Edits to a nanobody against ribonuclease Z

Target, ribonuclease Z from Flavobacterium (possibly one domain of it): MKVEAHGHTNILKDTQGDLTAFIMKVSHEHKSFSDKNLVVDLSAHQSLTKKHLIEFTPLCRMHSKGKKSFVIVCENVNFTEMPKELVVVPTRQEALDLIEMDEIERDLGF

Starting nanobody, numbered sequentially along the chain: DVQLQASGGGSVQAGGSLRLSCVASQNIDDFNYMGWYRQVPGSQRERVALIGKRATIYAGSVEGRFTISRDNAKNSIYLQMNNLKPEDSAVYYCRALLQIGYWGQGTQVTVSS

Predicted structure:
Amino acid sequence: MKVEAHGHTNILKDTQGDLTAFIMKVSHEHKSFSDKNLVVDLSAHQSLTKKHLIEFTPLCRMHSKGKKSFVIVCENVNFTEMPKELVVVPTRQEALDLIEMDEIERDLGF
Amino acid sequence: DVQLQASGGGSVQAGGSLRLSCVASQNIDDFNYMGWYRQVPGSQRERVALIGKRATIYAGSVEGRFTISRDNAKNSIYLQMNNLKPEDSAVYYCRALLQIGYWGQGTQVTVSS
């Protein structure tokens, strides 16, 4: 797992290709990440399915309790009917754009 | 499935103005945000402007010249582009984010010096 700090956001990249192990590691170490927004970068993974992305739901819910954004980066995702907490974008830049909007709207009391 | 239909591109001289429109096939209140990205050949699409429920964000290069707005009754967003520069020439894409992102078809903006 590679961690990159970007202002109020940590970008977590899975480098080993074992998604279950990655989710378990971030969940176990979540206290270390709970004070910032999270971007989960899955761009190194090939052939991810909706089932794979849904496995992030418990982690997303835990992180959202601290009123911080949680965004997944994964290319070529056209899935519908995912849990509404999950937001998936194709690039890191779009994830950071969404997070910037989220922070501004939270500061306005939304 | 969400459909976005962008229009309003064209050719203008430097210093001119254009207004882009994007109509969504569903209620735009449902989206986390909508906005505009632009792309020149050989580059990635870059953010121009985003609009959420109350807030807006602009690229630094367009701030003060471009204004994004929304009309919920028409399920539309707009980009008013003033004081256009040759550097603003690009294909402009409408973007909407629900849980996943949706793109409109591009509309070409060409600014001559």

All structures and binding effects described here, however plausible, are computed predictions rather than measurements.

1. R54G, in CDR2, is predicted to stabilize the complex relative to the starting design. The arginine lies against target F110, while its backbone hydrogen-bonds to target E105. Glycine gives up the F110 contact but keeps the bond, which suggests that backbone placement matters more here than the side chain. This design becomes the reference.

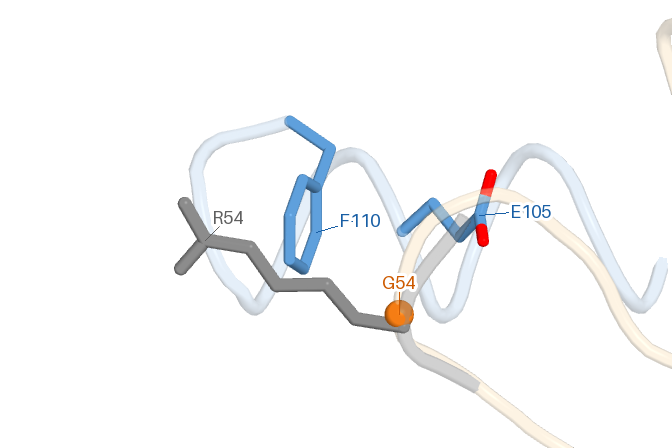
R54G near target E105 and F110, with the old side chain in gray, the new one in orange and target residues in blue. The close-ups each come from a single predicted structure, whose polar contacts are dashed; some don't hold up in repeat predictions, and the text doesn't count them.

2. L97I with G101S, both in CDR3, leaves predicted stability about the same. Isoleucine keeps the leucine's packing against target L98 but not V87, and serine only grazes the target. Binder Y33 gains contacts with target M101 and D102, while binder I57 loses target I104 and binder Q99 loses its bond to target M82. These shifts may cancel out, and the reference stands.

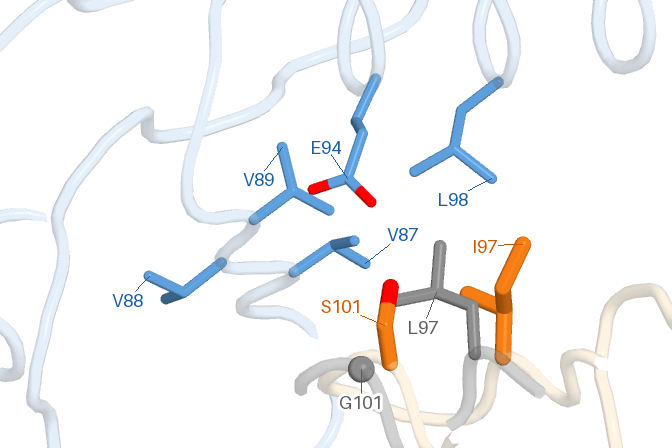
L97I and G101S with target V87, V88, V89, E94 and L98.

3. N32Y in CDR1 and A55G in CDR2 together have no clear predicted effect. Where asparagine hardly reaches the target, tyrosine packs against its V87 and L98 and hydrogen-bonds to its K84 backbone. Glycine loses the alanine's packing on target I104 and E105 but keeps the backbone bond to E105. Neither edit is retained.

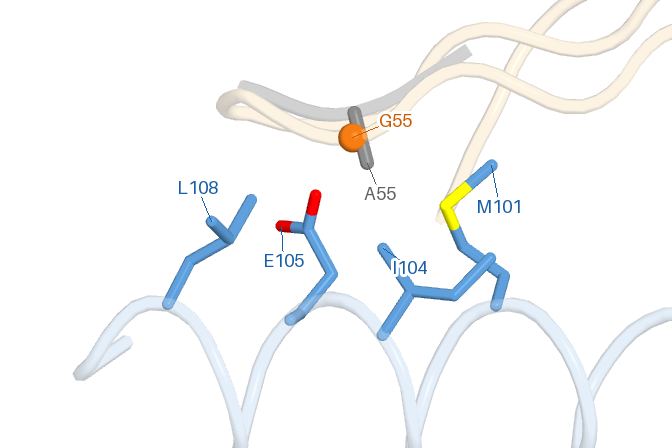
A55G with target M101, I104, E105 and L108.

4. The CDR3 pair Q99M and G101V is predicted to destabilize the complex. In the reference, Q99 hydrogen-bonds to the backbone of target loop residues M82 and P83, and its main chain pairs with target V88. The variant cannot be placed reliably. Methionine lacks the glutamine's amide, a plausible cause, though valine could also crowd the target near V88.

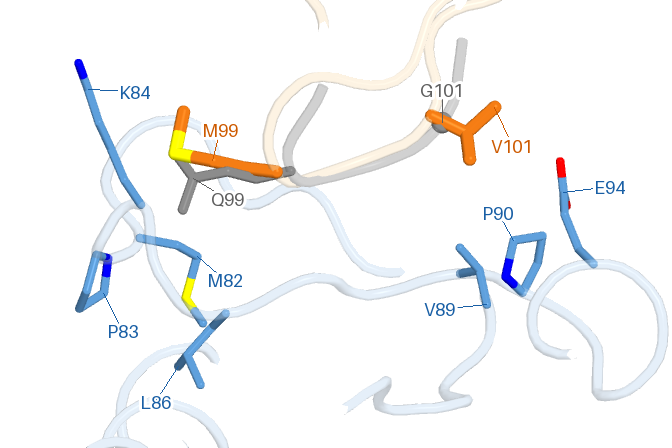
Q99M and G101V with nearby target residues, including M82, P83, V89 and E94.

5. L97P is predicted to destabilize the complex. Leucine's packing against target V87 and L98 gives way to glancing contact with V88 and V89, and binder Q99 loses its bonds to target M82, P83 and V88. Proline restricts the backbone, so it probably distorts CDR3 as well as removing a hydrophobic contact.

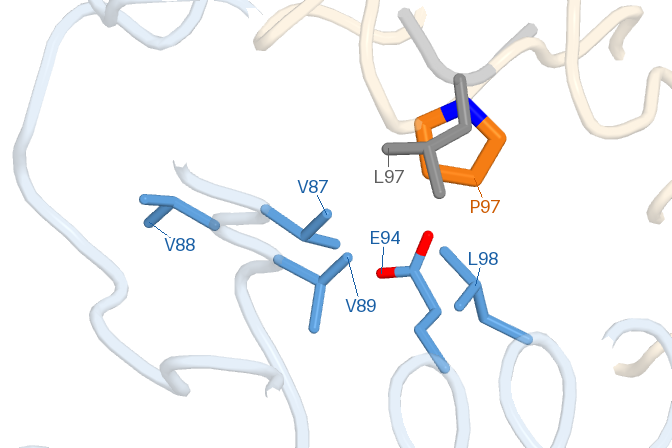
L97P with target V87, V88, V89, E94 and L98.

6. With L97S, the prediction is strong destabilization. No dependable binding mode emerges. A small polar side chain presumably cannot cover the hydrophobic patch at target V87 and L98, which both leucine and isoleucine reach at least in part.

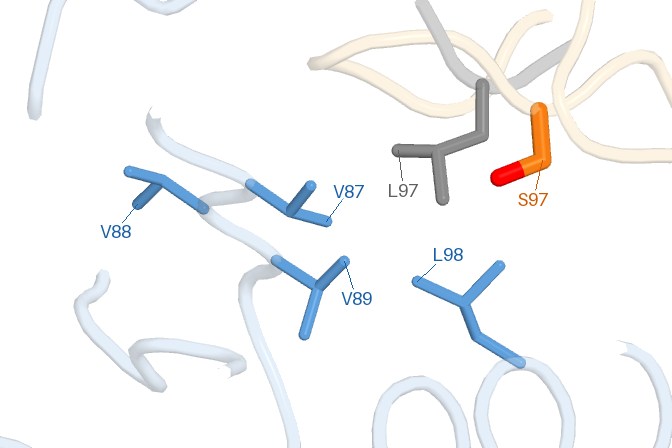
L97S with target V87, V88, V89 and L98.

7. L98W and Q99N, in CDR3, are together predicted to stabilize the complex. Binder residue 98 makes no lasting target contact as either leucine or tryptophan. Asparagine keeps the bonds to the target backbone at M82, P83 and V88, and packs against K84 instead of M82, while binder L97 loses target V87. The shorter amide may suit this loop, but the gain cannot be assigned to either edit. Both enter the reference.

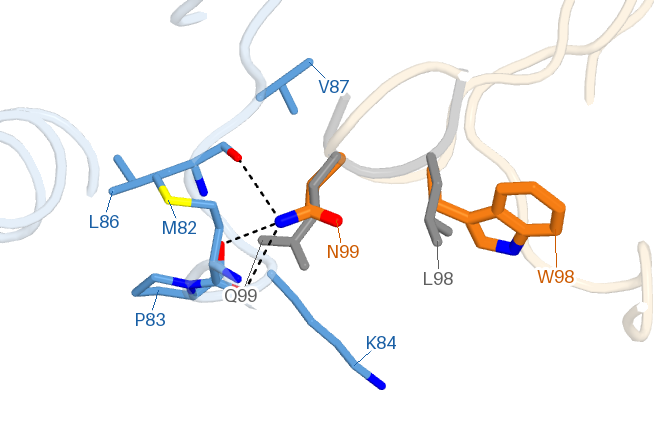
Q99N and L98W with target M82, P83, K84, L86 and V87.

8. K53R, in CDR2, leaves the predicted stability essentially unchanged. Both long, basic residues lie against target F110 and bond to target E105 through their backbone, so they appear interchangeable. The reference keeps lysine.

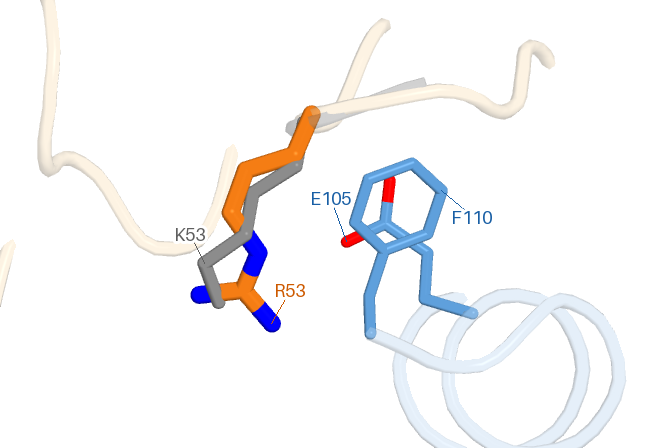
K53R with target E105 and F110.

9. Combining G52F and I57F in CDR2 is predicted to destabilize the complex severely. In the reference, G52 just brushes target M101 and E105, and I57 rests on the helical residues E100, M101 and I104. The variant has no convincing placement, perhaps because one or both rings are too bulky to fit against this surface.

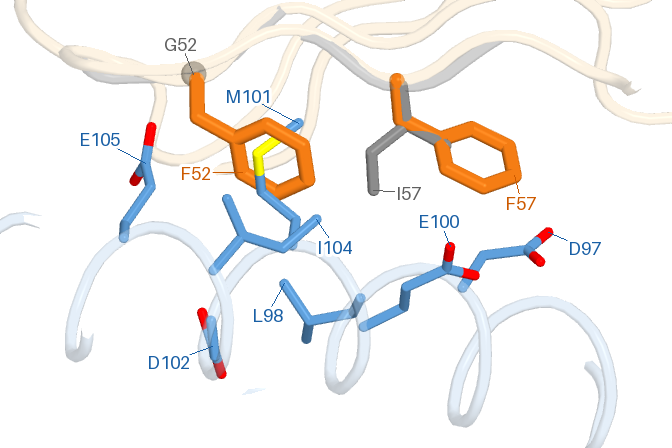
I57F and G52F, laid onto the earlier design's pose, with target residues including E100, M101, I104 and E105.

10. G54Y with L97A is predicted to be strongly destabilizing. The binding mode becomes uncertain. Alanine is too short to reproduce the leucine's packing, now against target V89 and L98, which recalls the serine in design 6. Tyrosine may also disturb the CDR2 backbone at target E105, but its effect is not isolated.

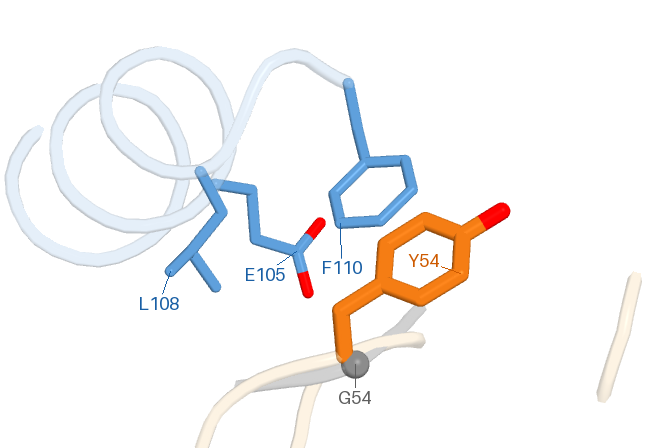
G54Y with target E105, L108 and F110.

11. The CDR1 edits N32Y and Y33F are predicted to destabilize the complex. Y32 gains packing on target V87, V89 and L98 and a bond to the V88 backbone, and F33 adds target D97 to the tyrosine's contact with L98. However, binder R47 loses its packing on target D97, and binder A55 and N99 lose their bonds to target E105 and P83, respectively. The new contacts may come at the expense of the fit elsewhere.

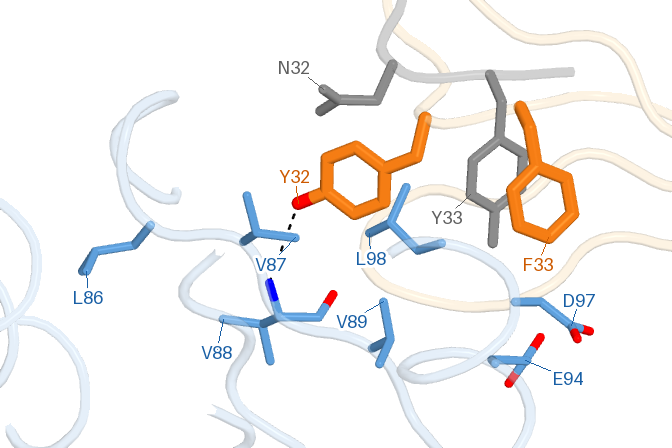
Y33F and N32Y with target residues including V87, V88, V89, D97 and L98.

12. A large predicted destabilization follows from G52A with G101A. The glycines only skim the target, G52 at M101 and E105 and G101 at V88, yet the variant finds no reliable pose. Those contacts explain little. Since design 2 tolerates serine at binder position 101, tight space or a backbone requirement at 52 is the likelier cause.

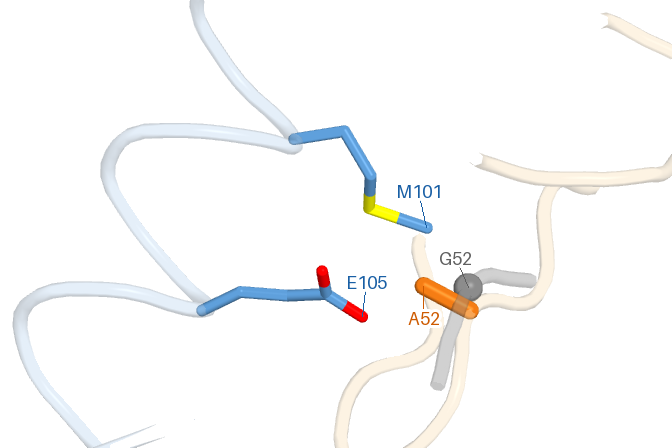
G52A with target M101 and E105.

13. G54F and A55Y are predicted to destabilize the complex greatly. Both reference residues bond to target E105 through their backbone, and A55 also packs against target I104 and E105. With adjacent aromatic rings here, the nanobody cannot be positioned with confidence. The added bulk may keep CDR2 from approaching E105 closely enough.

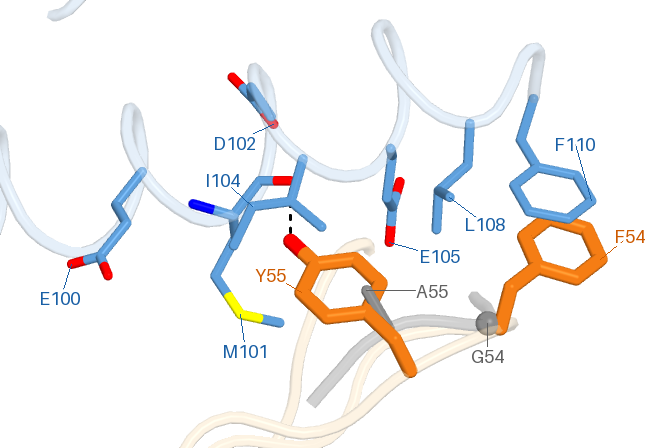
A55Y and G54F with target residues including M101, I104, E105, L108 and F110.

14. For R95L with N99D, both in CDR3, the predicted outcome is severe destabilization. No credible pose remains. Leucine cannot form the arginine's salt bridge with target E94, and aspartate replaces a hydrogen-bond donor with a negative charge beside the backbone of target M82 and P83. Either change could be responsible.

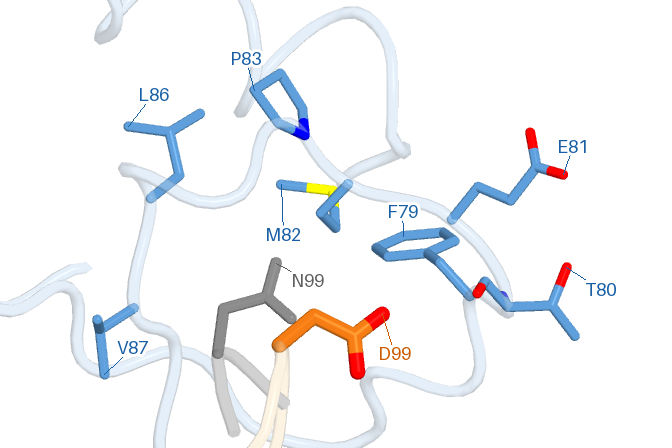
N99D, laid onto the earlier design's pose, with target residues including M82, P83, L86 and V87.

15. Reverting G54R together with N99T is predicted to destabilize the complex strongly. Arginine regains target F110, and binder L97 regains target V87. Threonine packs against target M82, K84 and L86 and keeps the bonds to M82 and V88, but loses the one to P83. Design 1 already disfavors this arginine, and losing the amide probably adds to the cost.

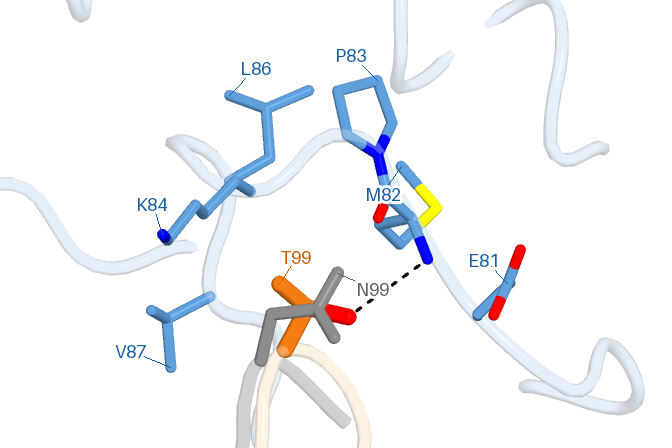
N99T with target residues including M82, P83, K84, L86 and V87.

16. I51W, in CDR2, is predicted to cause a large destabilization. Neither residue does more than graze target M101. Binder L50 gains packing on M101, but framework residue Y37 loses its bond to target D97, and binder A55 loses its hold on target I104 and E105. The larger ring seems to act indirectly, by shifting its neighbors.

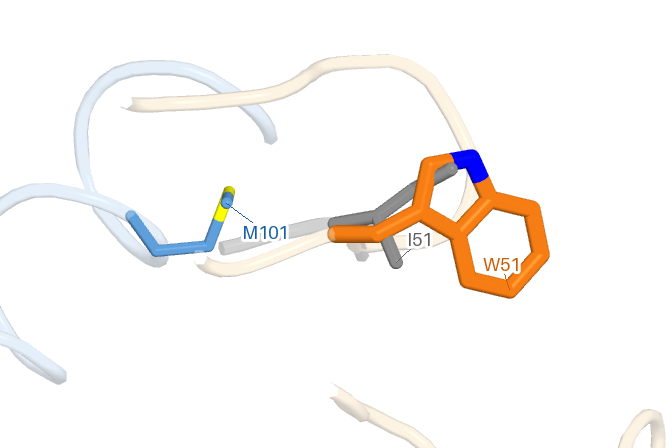
I51W with target M101.

17. T56P in CDR2 with L97V in CDR3 is predicted to be highly destabilizing. The variant's placement is unresolved. T56 has only marginal contact with target M101, but proline could reshape the backbone next to the residues that bond to E105. Valine may also be too short to match the leucine's packing against target V89 and L98.

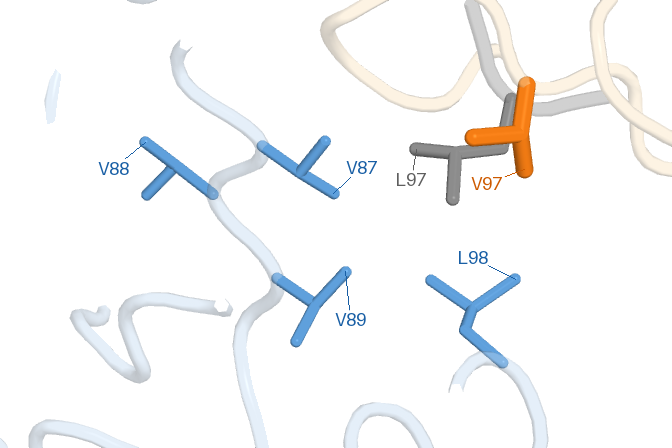
L97V with target V87, V88, V89 and L98.

18. A55G with R95H is predicted to stabilize the complex. Glycine again sheds the packing on target I104 and E105 while keeping its backbone bond, and histidine replaces the salt bridge to target E94 with a hydrogen bond. These contacts do not explain the gain, and neither edit is tested alone. Both are carried into the reference.

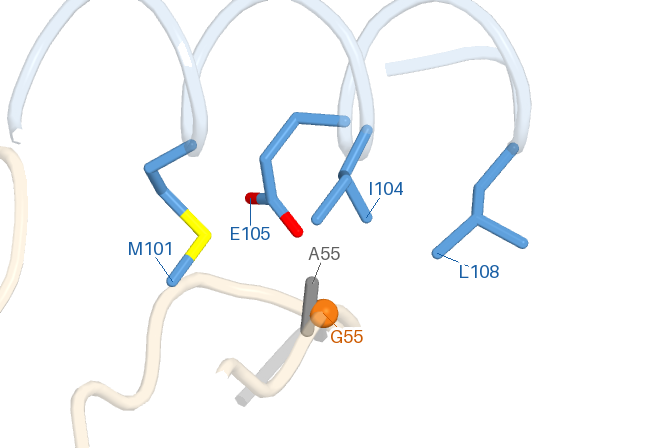
A55G with target M101, I104, E105 and L108.

Design 18 is the best overall, carrying R54G, A55G, R95H, L98W and Q99N. Its complex is predicted to be far more stable than the starting one, with moderate confidence in the modelled interface.

Final sequence: DVQLQASGGGSVQAGGSLRLSCVASQNIDDFNYMGWYRQVPGSQRERVALIGKGGTIYAGSVEGRFTISRDNAKNSIYLQMNNLKPEDSAVYYCHALWNIGYWGQGTQVTVSS

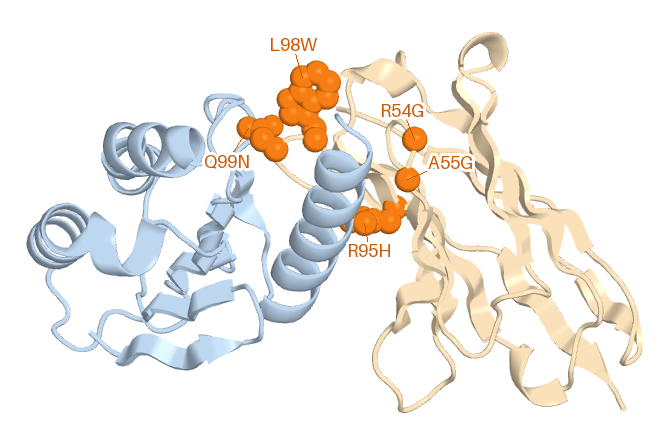
The final complex, with the target in pale blue, the binder in pale orange and side chains that differ from the start as orange spheres.

Against this target, the predictions favor a compact CDR2 whose backbone at 53 to 55 hydrogen-bonds to target E105. Glycine suits binder positions 52, 54 and 55, either lysine or arginine serves at 53, and I57 covers target E100, M101 and I104. In CDR3, they favor a leucine-sized hydrophobic side chain at 97 against target V89 and L98, an amide at 99 for the backbone of the target's M82 to L86 loop, and a hydrogen-bond donor such as histidine at 95 facing target E94. The final design also keeps Y33 against target L98 and M101, with framework Y37 bonding to target D97 and R47 forming salt bridges to D97 and E100, although these framework residues are never varied.

The predictions disfavor tryptophan at binder position 51 and serine or proline at 97. On the weaker evidence of paired edits, they also disfavor aromatic bulk at 52, 54, 55 or 57, proline at 56, short side chains at 97 and loss of the amide at 99. Extra packing brings no predicted benefit in the designs where it displaces existing hydrogen bonds.